Antibody variants against a Streptomyces LexA-type DNA-binding domain

The target is a LexA repressor DNA-binding domain-containing protein from Streptomyces, possibly just one domain of it: MARHRVDYLTDTQERILRYIREQITERGEAPTVAEIGDHVGMTSRASVHYQLVELETKGAIAREPRRSRGIRLL

The starting design is an antibody Fv: VH: QVQLVQSGAEVKKPGSSVKVSCKASGGSFSDDLYHWVRQAPGQGLEWIGRIFPLEGITNYNQKFKGRATITADKSTSTAYMELSSLRSEDTAVYYCARQEVITLPGLAYWGQGTLVTVSS VL: QIQLTQSPSSLSASVGDRVTITCSASSSINILYWYQQKPGKAPKAWIYYATNLASGVPSRFSGSGSGTDYTLTISSLQPEDFATYYCQQELRNVGTFGGGTKVEIK

Predicted structure:
Amino acid sequence: MARHRVDYLTDTQERILRYIREQITERGEAPTVAEIGDHVGMTSRASVHYQLVELETKGAIAREPRRSRGIRLL
Amino acid sequence: QVQLVQSGAEVKKPGSSVKVSCKASGGSFSDDLYHWVRQAPGQGLEWIGRIFPLEGITNYNQKFKGRATITADKSTSTAYMELSSLRSEDTAVYYCARQEVITLPGLAYWGQGTLVTVSS
Amino acid sequence: QIQLTQSPSSLSASVGDRVTITCSASSSINILYWYQQKPGKAPKAWIYYATNLASGVPSRFSGSGSGTDYTLTISSLQPEDFATYYCQQELRNVGTFGGGTKVEIK
């Protein structure tokens, strides 16, 4: 985060980003899409993926292709 | 297989509006992002905006703020782009493009384009 | 708003030549795509996330770069590669295209 400017986040995006940060800090690894959905009450995989696309384009995260725990904080 | 079919060419007068349609087939319409991109004759590509139909969320290029309106009709699997207060500079081919949010994307699927000519 | 400057705006090259196209961003970006467009046709997705080839793209194409400076390279130009190439970024939910680089025969 210190190296990239992060744009304004929605309440949902802040909750997702906080959860990602907490999981990496506390467990040493990023959550899966399913775990994110459960945490924020989203049942649609497409809706969770949309939020991750938004976070990525806003400069908050990066995603590794084809890795279930491939989210990294920026 | 995903296909995007756009409405036909239009000739418009300055000050009027145009609404271009983009009918999607194949895949799940509401689960992906639909982008609008235009290209003036002999010129490069210009991004207008996008919609996520599942949630009804839109984002626009600031250049088009107040003039462009992007909508979607999930029942007909059709995305729309309306541009108001048309000027001769708006003469272009207007493309819709589909971005799959689950895969790692770019604009993988494109419509055939719709020529909009603005002339007096 | 991020500006993408492609260089050169056009080039002429022979079959077999090594071709390098650049895309420079006005400030650091996170995601960069490349598209190929032939006259009268819609663009095709070509390279994702700066370095990943789209399905069906020949291995003579490669992409590199990070931050503000990105390149697309064709190691040995083929007749079907004569086209216009566009870079694109998405940052802060706003997409931006570069001005394009036209690759012509000769």

All structures and outcomes here come from a structural model, so they are plausible predictions that no experiment has checked. Residues are numbered sequentially along each chain.

The starting design lies along a target helix. Heavy-chain L33, F52 and I57 gather around target Y50, while heavy-chain V101 and I102 cover target H49. Heavy-chain R50 forms a salt bridge with target E54, and heavy-chain E55 hydrogen-bonds to target S47. Farther along, light-chain I31, Y49 and N93 meet the patch formed by target E56 and T57. Each candidate is compared with the parent sequence, meaning the best design so far.

1. Light-chain L91K leaves predicted affinity about the same. In CDR-L3, leucine and lysine both only graze target T57, so the added charge seems to find no partner. The parent sequence stays.

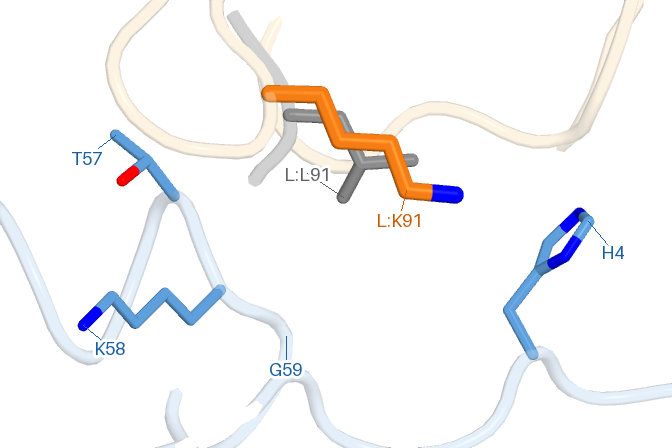
Light-chain L91K near target T57 and K58, with the old side chain gray, the new one orange and target residues blue. Dashes in these pictures mark polar contacts in a single prediction; the text goes by what most predictions agree on, which may be fewer bonds.

2. Light-chain N30D gives a large predicted loss and is dropped. This CDR-L1 asparagine lies at the edge of target H4, E56 and G59, and with aspartate the model cannot place the binder reliably. Repulsion from target E56, or the loss of a hydrogen-bond donor, may be responsible.

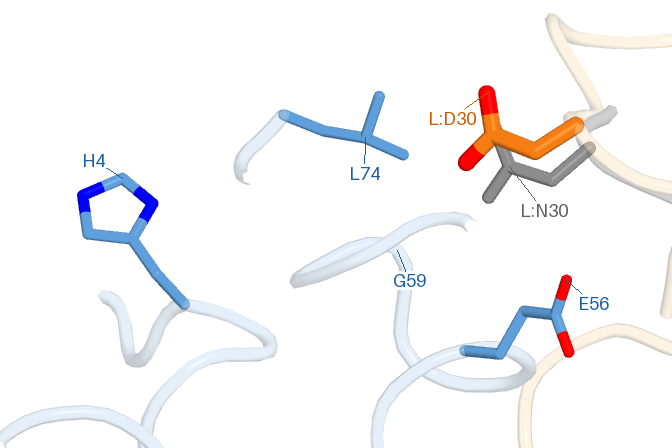
Light-chain N30D with target H4, E56 and G59.

3. With heavy-chain I102E, predicted affinity increases. Glutamate keeps this CDR-H3 position against target H49 and adds a salt bridge to target R45, which isoleucine cannot make and which plausibly explains the gain. Light-chain N93 also comes against target E54. This candidate becomes the parent sequence.

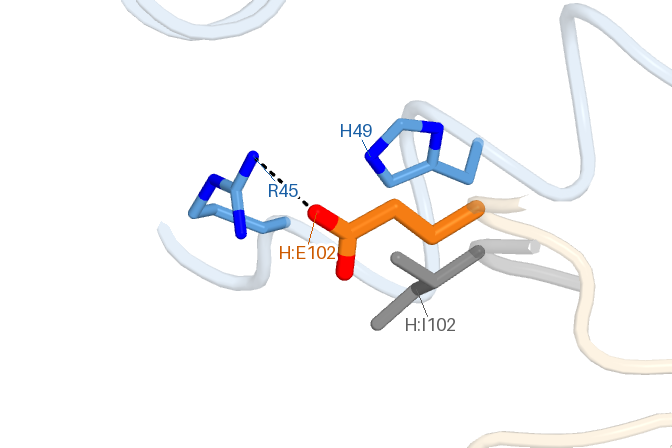
Heavy-chain I102E with target R45 and H49.

4. Heavy-chain L54S brings a large predicted loss and is discarded. The CDR-H2 leucine only brushes target S44, A46 and S47, yet serine leaves no reliable binding arrangement. Those light contacts do not explain so large an effect.

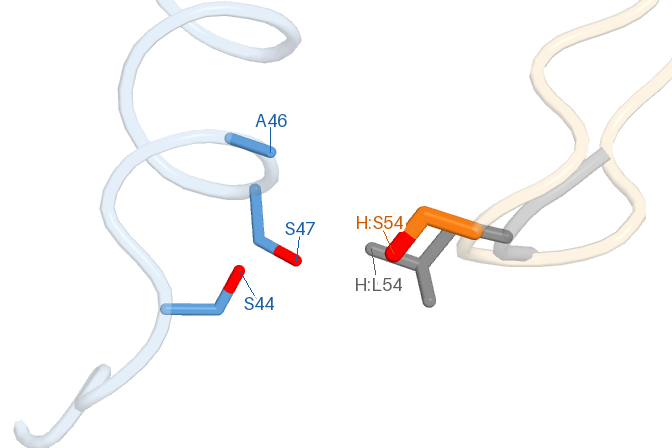
Heavy-chain L54S with target S44, A46 and S47.

5. Heavy-chain L104N + light-chain Y49K produces a large predicted gain. The CDR-H3 position moves from target R63 and P65 to V53, while in CDR-L2 a salt bridge replaces tyrosine's hydrogen bond and packing with target E56. Heavy-chain R50, L54 and V101 gain contact with target E54, A46 and Y50 respectively, and light-chain N93 loses its packing against target E54 and its bond to T57. Charge pairing and a reseated interface may both help, but neither change can be credited alone. Both are carried forward.

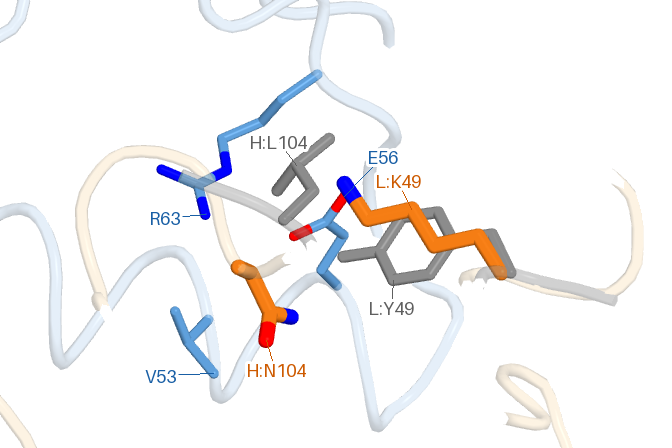
Heavy-chain L104N + light-chain Y49K with target V53, E56 and R63, the old binder laid onto the new pose.

6. Heavy-chain E102R makes little difference to predicted affinity and is not kept. In the current parent sequence, the glutamate no longer bridges to target R45. Both residues rest against target H49 and share a backbone hydrogen bond with target R63, contacts that appear indifferent to charge.

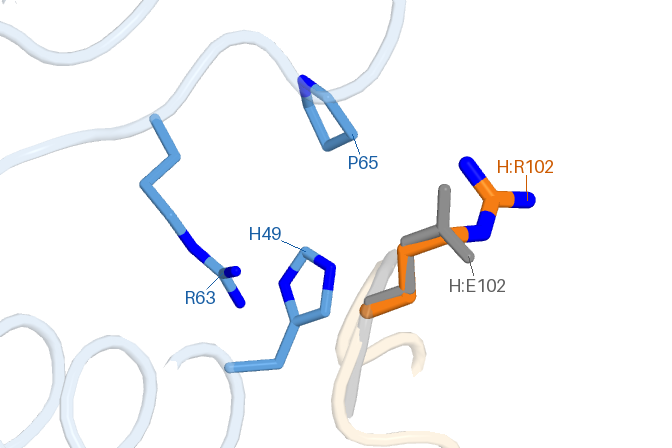
Heavy-chain E102R with target H49, R63 and P65.

7. For heavy-chain R50K + light-chain I31V, predicted affinity holds roughly steady. Lysine keeps the positive charge in CDR-H2 but loses the salt bridge to target E54, and the shorter valine in CDR-L1 draws back from target E56 and T57. The contacts do not explain why this is tolerated. Neither change is retained.

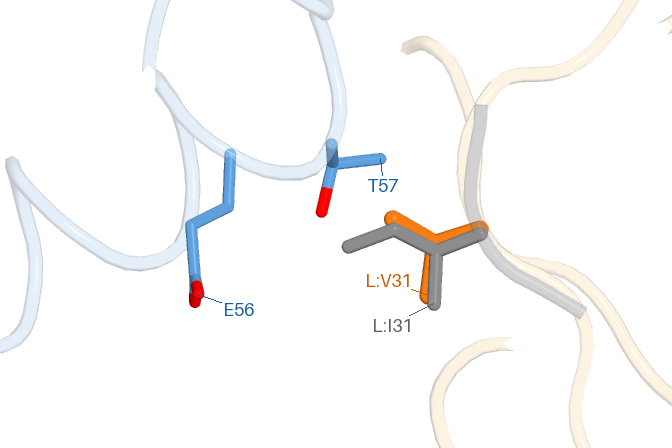
Light-chain I31V with target E56 and T57.

8. Light-chain I31V alone is also neutral in the prediction. Contact with target E56 and T57 again loosens, which suggests that a smaller branched hydrophobic side chain suffices. The parent sequence keeps isoleucine.

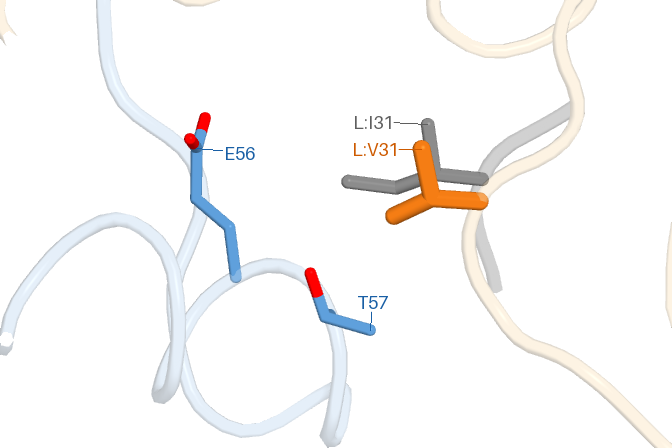
Light-chain I31V beside target E56 and T57.

9. With light-chain N30L, predicted affinity decreases sharply. The asparagine now hydrogen-bonds to the backbone of target T57 and K58 and rests against G59. Leucine keeps only the G59 contact, and some packing elsewhere is lost. Since the side chains are similar in size, the missing amide is the likely cause. Asparagine stays.

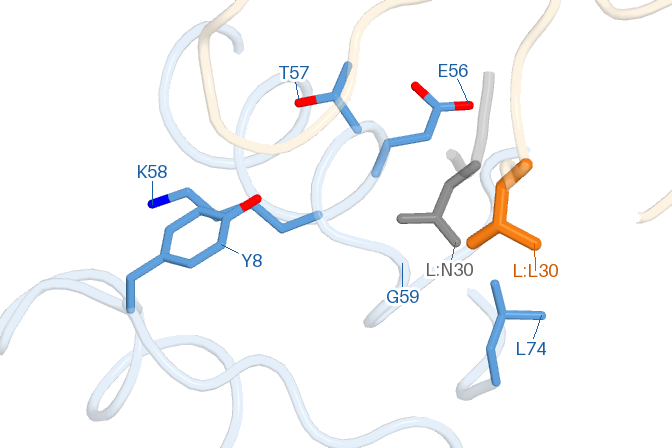
Light-chain N30L with target T57, K58 and G59.

10. Heavy-chain L33Y + light-chain N30H results in a large predicted loss. The CDR-H1 tyrosine stays against target Y50 and adds a hydrogen bond to E54. Histidine lies against target T57, K58 and G59 without asparagine's backbone bonds. That echoes candidate 9, although the tyrosine may contribute too. Both changes are dropped.

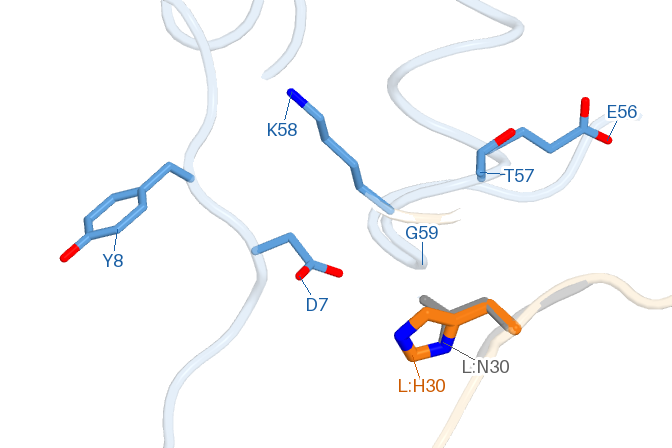
Light-chain N30H with target T57, K58 and G59.

11. Heavy-chain L54F + heavy-chain E102Q decreases predicted affinity greatly and is set aside. Phenylalanine meets target S44 where leucine meets A46, whereas glutamine preserves the contacts with target H49 and R63. Candidates 4 and 6 make the leucine replacement the likelier cause, but this pair does not isolate it.

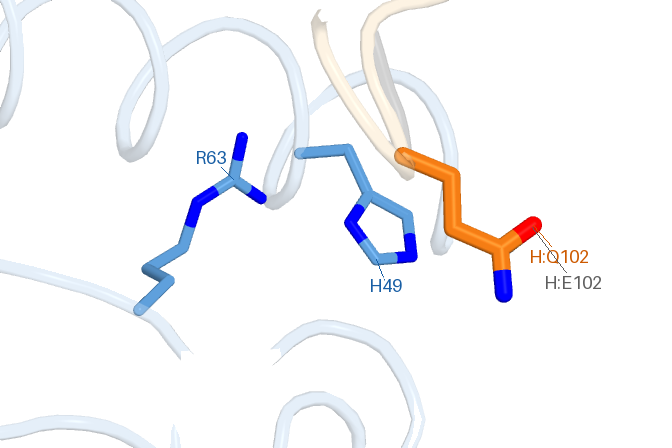
Heavy-chain E102Q with target H49 and R63.

12. Heavy-chain D31N yields no clear predicted gain or loss. Either side chain in CDR-H1 sits against target A46, so the charge appears dispensable beside this small nonpolar residue. The parent sequence is unchanged.

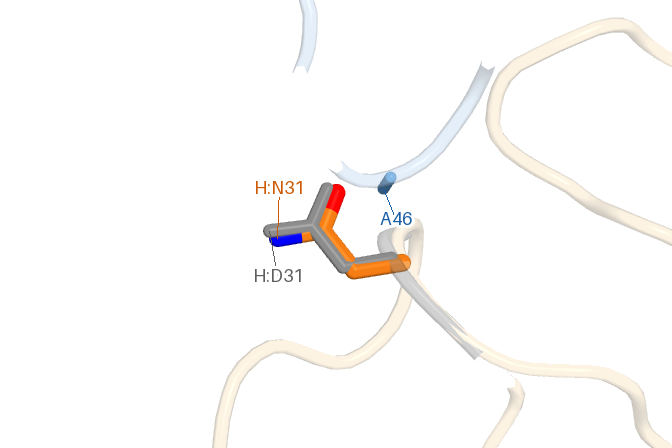
Heavy-chain D31N with target A46.

13. Light-chain I31R causes a large predicted loss and is not kept. Arginine forms a salt bridge with target E56 but gives up the packing against target T57, which light-chain L91 also loses. Given that valine is tolerated, this site seems to suit a compact hydrophobic residue better than a long charged one.

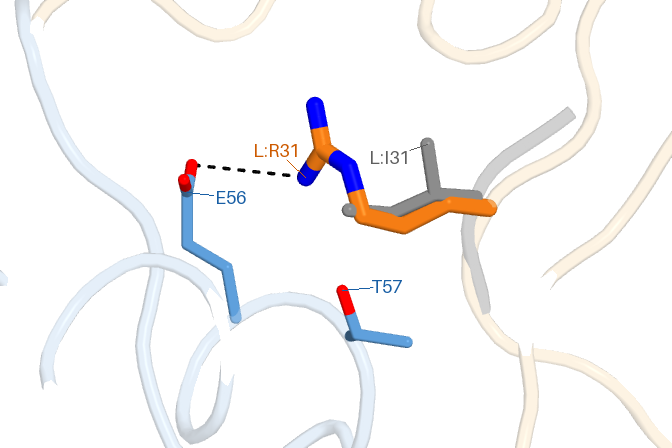
Light-chain I31R with target E56 and T57.

14. After heavy-chain N59I, predicted affinity is essentially unchanged. The CDR-H2 asparagine only skims target Y50 and isoleucine makes no lasting contact, so the position looks peripheral. Asparagine remains.

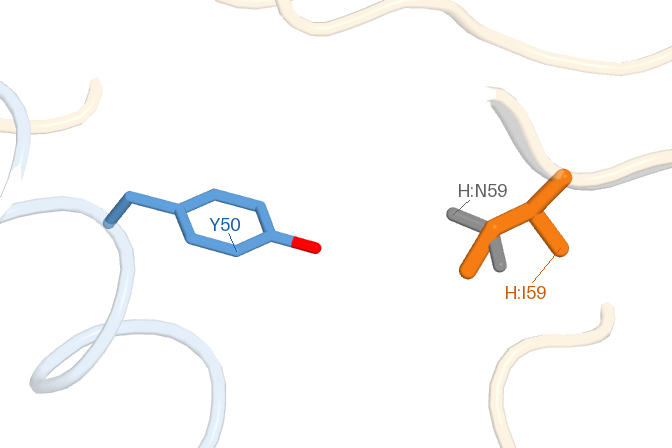
Heavy-chain N59I with target Y50.

15. Light-chain R92N + light-chain N93G gives a predicted gain. In CDR-L3, position 92 trades contact with target Y8 for a hydrogen bond to target K58, while glycine gives up a hydrogen bond to target E54. Heavy-chain R50 gains a hydrogen bond to target Y50, and light-chain N30 loses its bond to the target K58 backbone. The new bonds, perhaps aided by glycine's flexibility, seem to outweigh these losses and the approach of like charges (light-chain K49 to target R63, light-chain E90 to target E54). Both changes enter the parent sequence, their separate effects unknown.

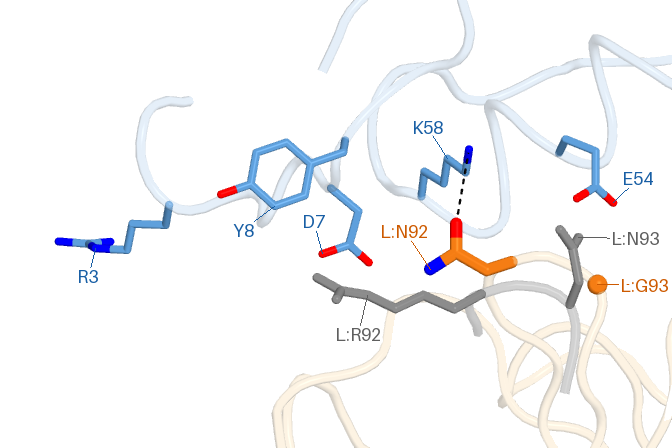
Light-chain R92N + light-chain N93G with target Y8, E54 and K58.

16. With heavy-chain R50A, predicted affinity decreases steeply. Alanine loses both the hydrogen bond to target Y50 and the salt bridge to target E54. Lysine is tolerated without steady contact in candidate 7, on an earlier parent sequence, so a long positive side chain near E54 may matter more than any one bond. Arginine stays.

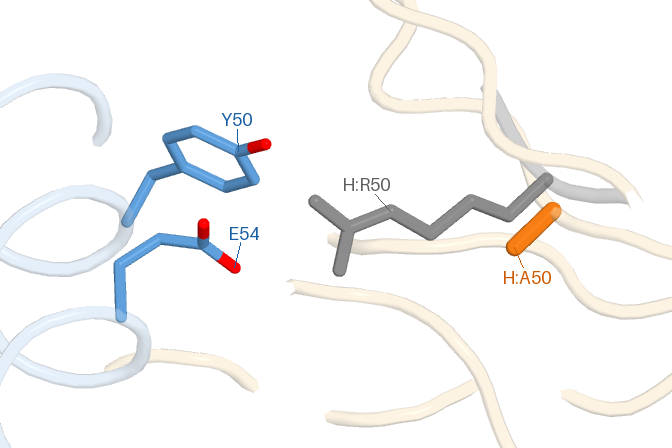
Heavy-chain R50A with target Y50 and E54.

17. Heavy-chain E55R + heavy-chain T103I leads to a large predicted loss and is discarded. In the parent sequence, the CDR-H2 glutamate hydrogen-bonds to target S47 and the CDR-H3 threonine lightly touches target R63 and P65. The candidate has no dependable modelled complex, so blaming the charge reversal is only a guess.

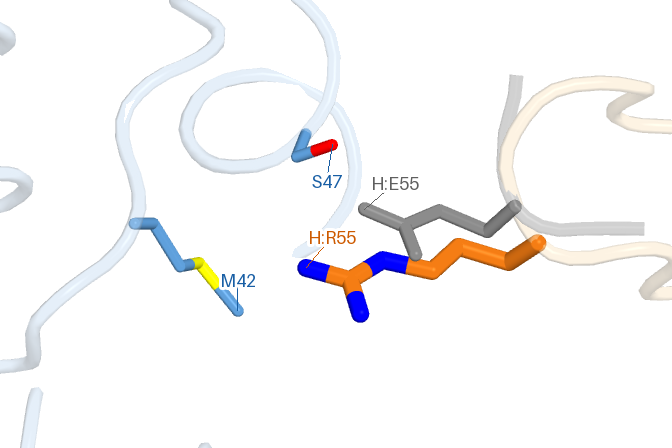
Heavy-chain E55R with target M42 and S47.

18. Light-chain N30G + light-chain G93L shows a large predicted loss. Glycine loses the bond to the target T57 backbone and the contact with G59. Leucine presses against target E54 and K58, while the hydrogen bonds from heavy-chain R50 to target Y50 and from light-chain N92 to target K58 disappear. The lost amide, the added bulk or both may be responsible, despite new contacts elsewhere. The parent sequence stands.

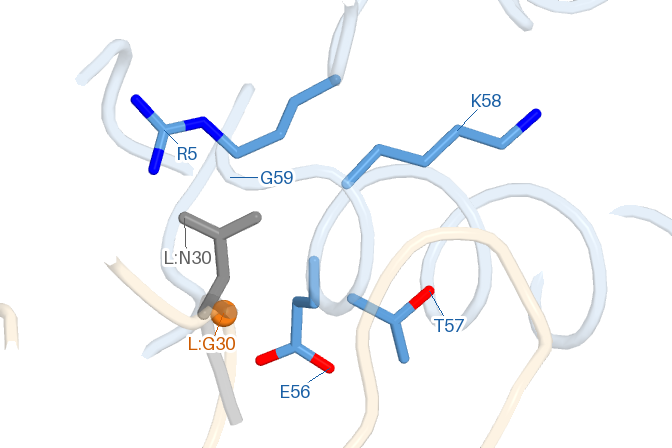
Light-chain N30G with target T57, K58 and G59.

The best design is candidate 15, which carries heavy-chain I102E + L104N and light-chain Y49K + R92N + N93G. It has a confidently modelled interface and a large predicted gain over the start.

Its sequence is: VH: QVQLVQSGAEVKKPGSSVKVSCKASGGSFSDDLYHWVRQAPGQGLEWIGRIFPLEGITNYNQKFKGRATITADKSTSTAYMELSSLRSEDTAVYYCARQEVETNPGLAYWGQGTLVTVSS VL: QIQLTQSPSSLSASVGDRVTITCSASSSINILYWYQQKPGKAPKAWIYKATNLASGVPSRFSGSGSGTDYTLTISSLQPEDFATYYCQQELNGVGTFGGGTKVEIK

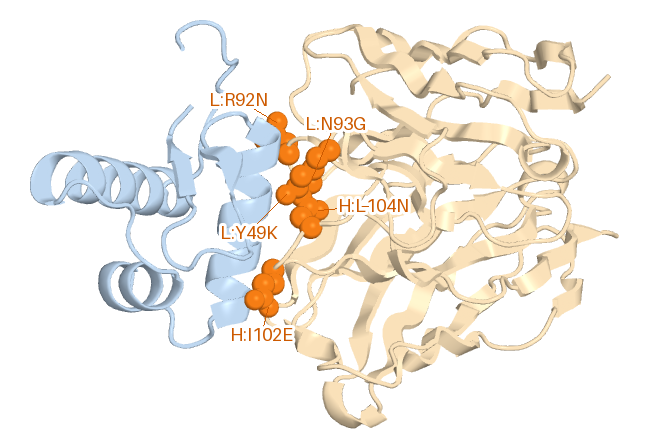
The whole final complex, with the target pale blue, the binder pale orange and side chains that differ from the start as orange spheres.

Against this target, the predictions favor hydrophobic cover over target A46, Y50 and V53, supplied by heavy-chain L33, F52, L54, I57 and V101. They favor positive side chains facing the helix's acidic residues, with heavy-chain R50 at target E54 and light-chain K49 at target E56. Light-chain position 30 is best as asparagine, bonding to the target backbone, and position 31 as isoleucine or valine. Heavy-chain position 102 covers target H49 with either glutamate or arginine. Support for heavy-chain E55 and N104 and for light-chain K49, N92 and G93 comes only from paired changes.

The predictions argue against replacing light-chain N30 or heavy-chain L54, cutting heavy-chain R50 down to alanine, or putting arginine at light-chain position 31, where even a new salt bridge comes with lower predicted affinity.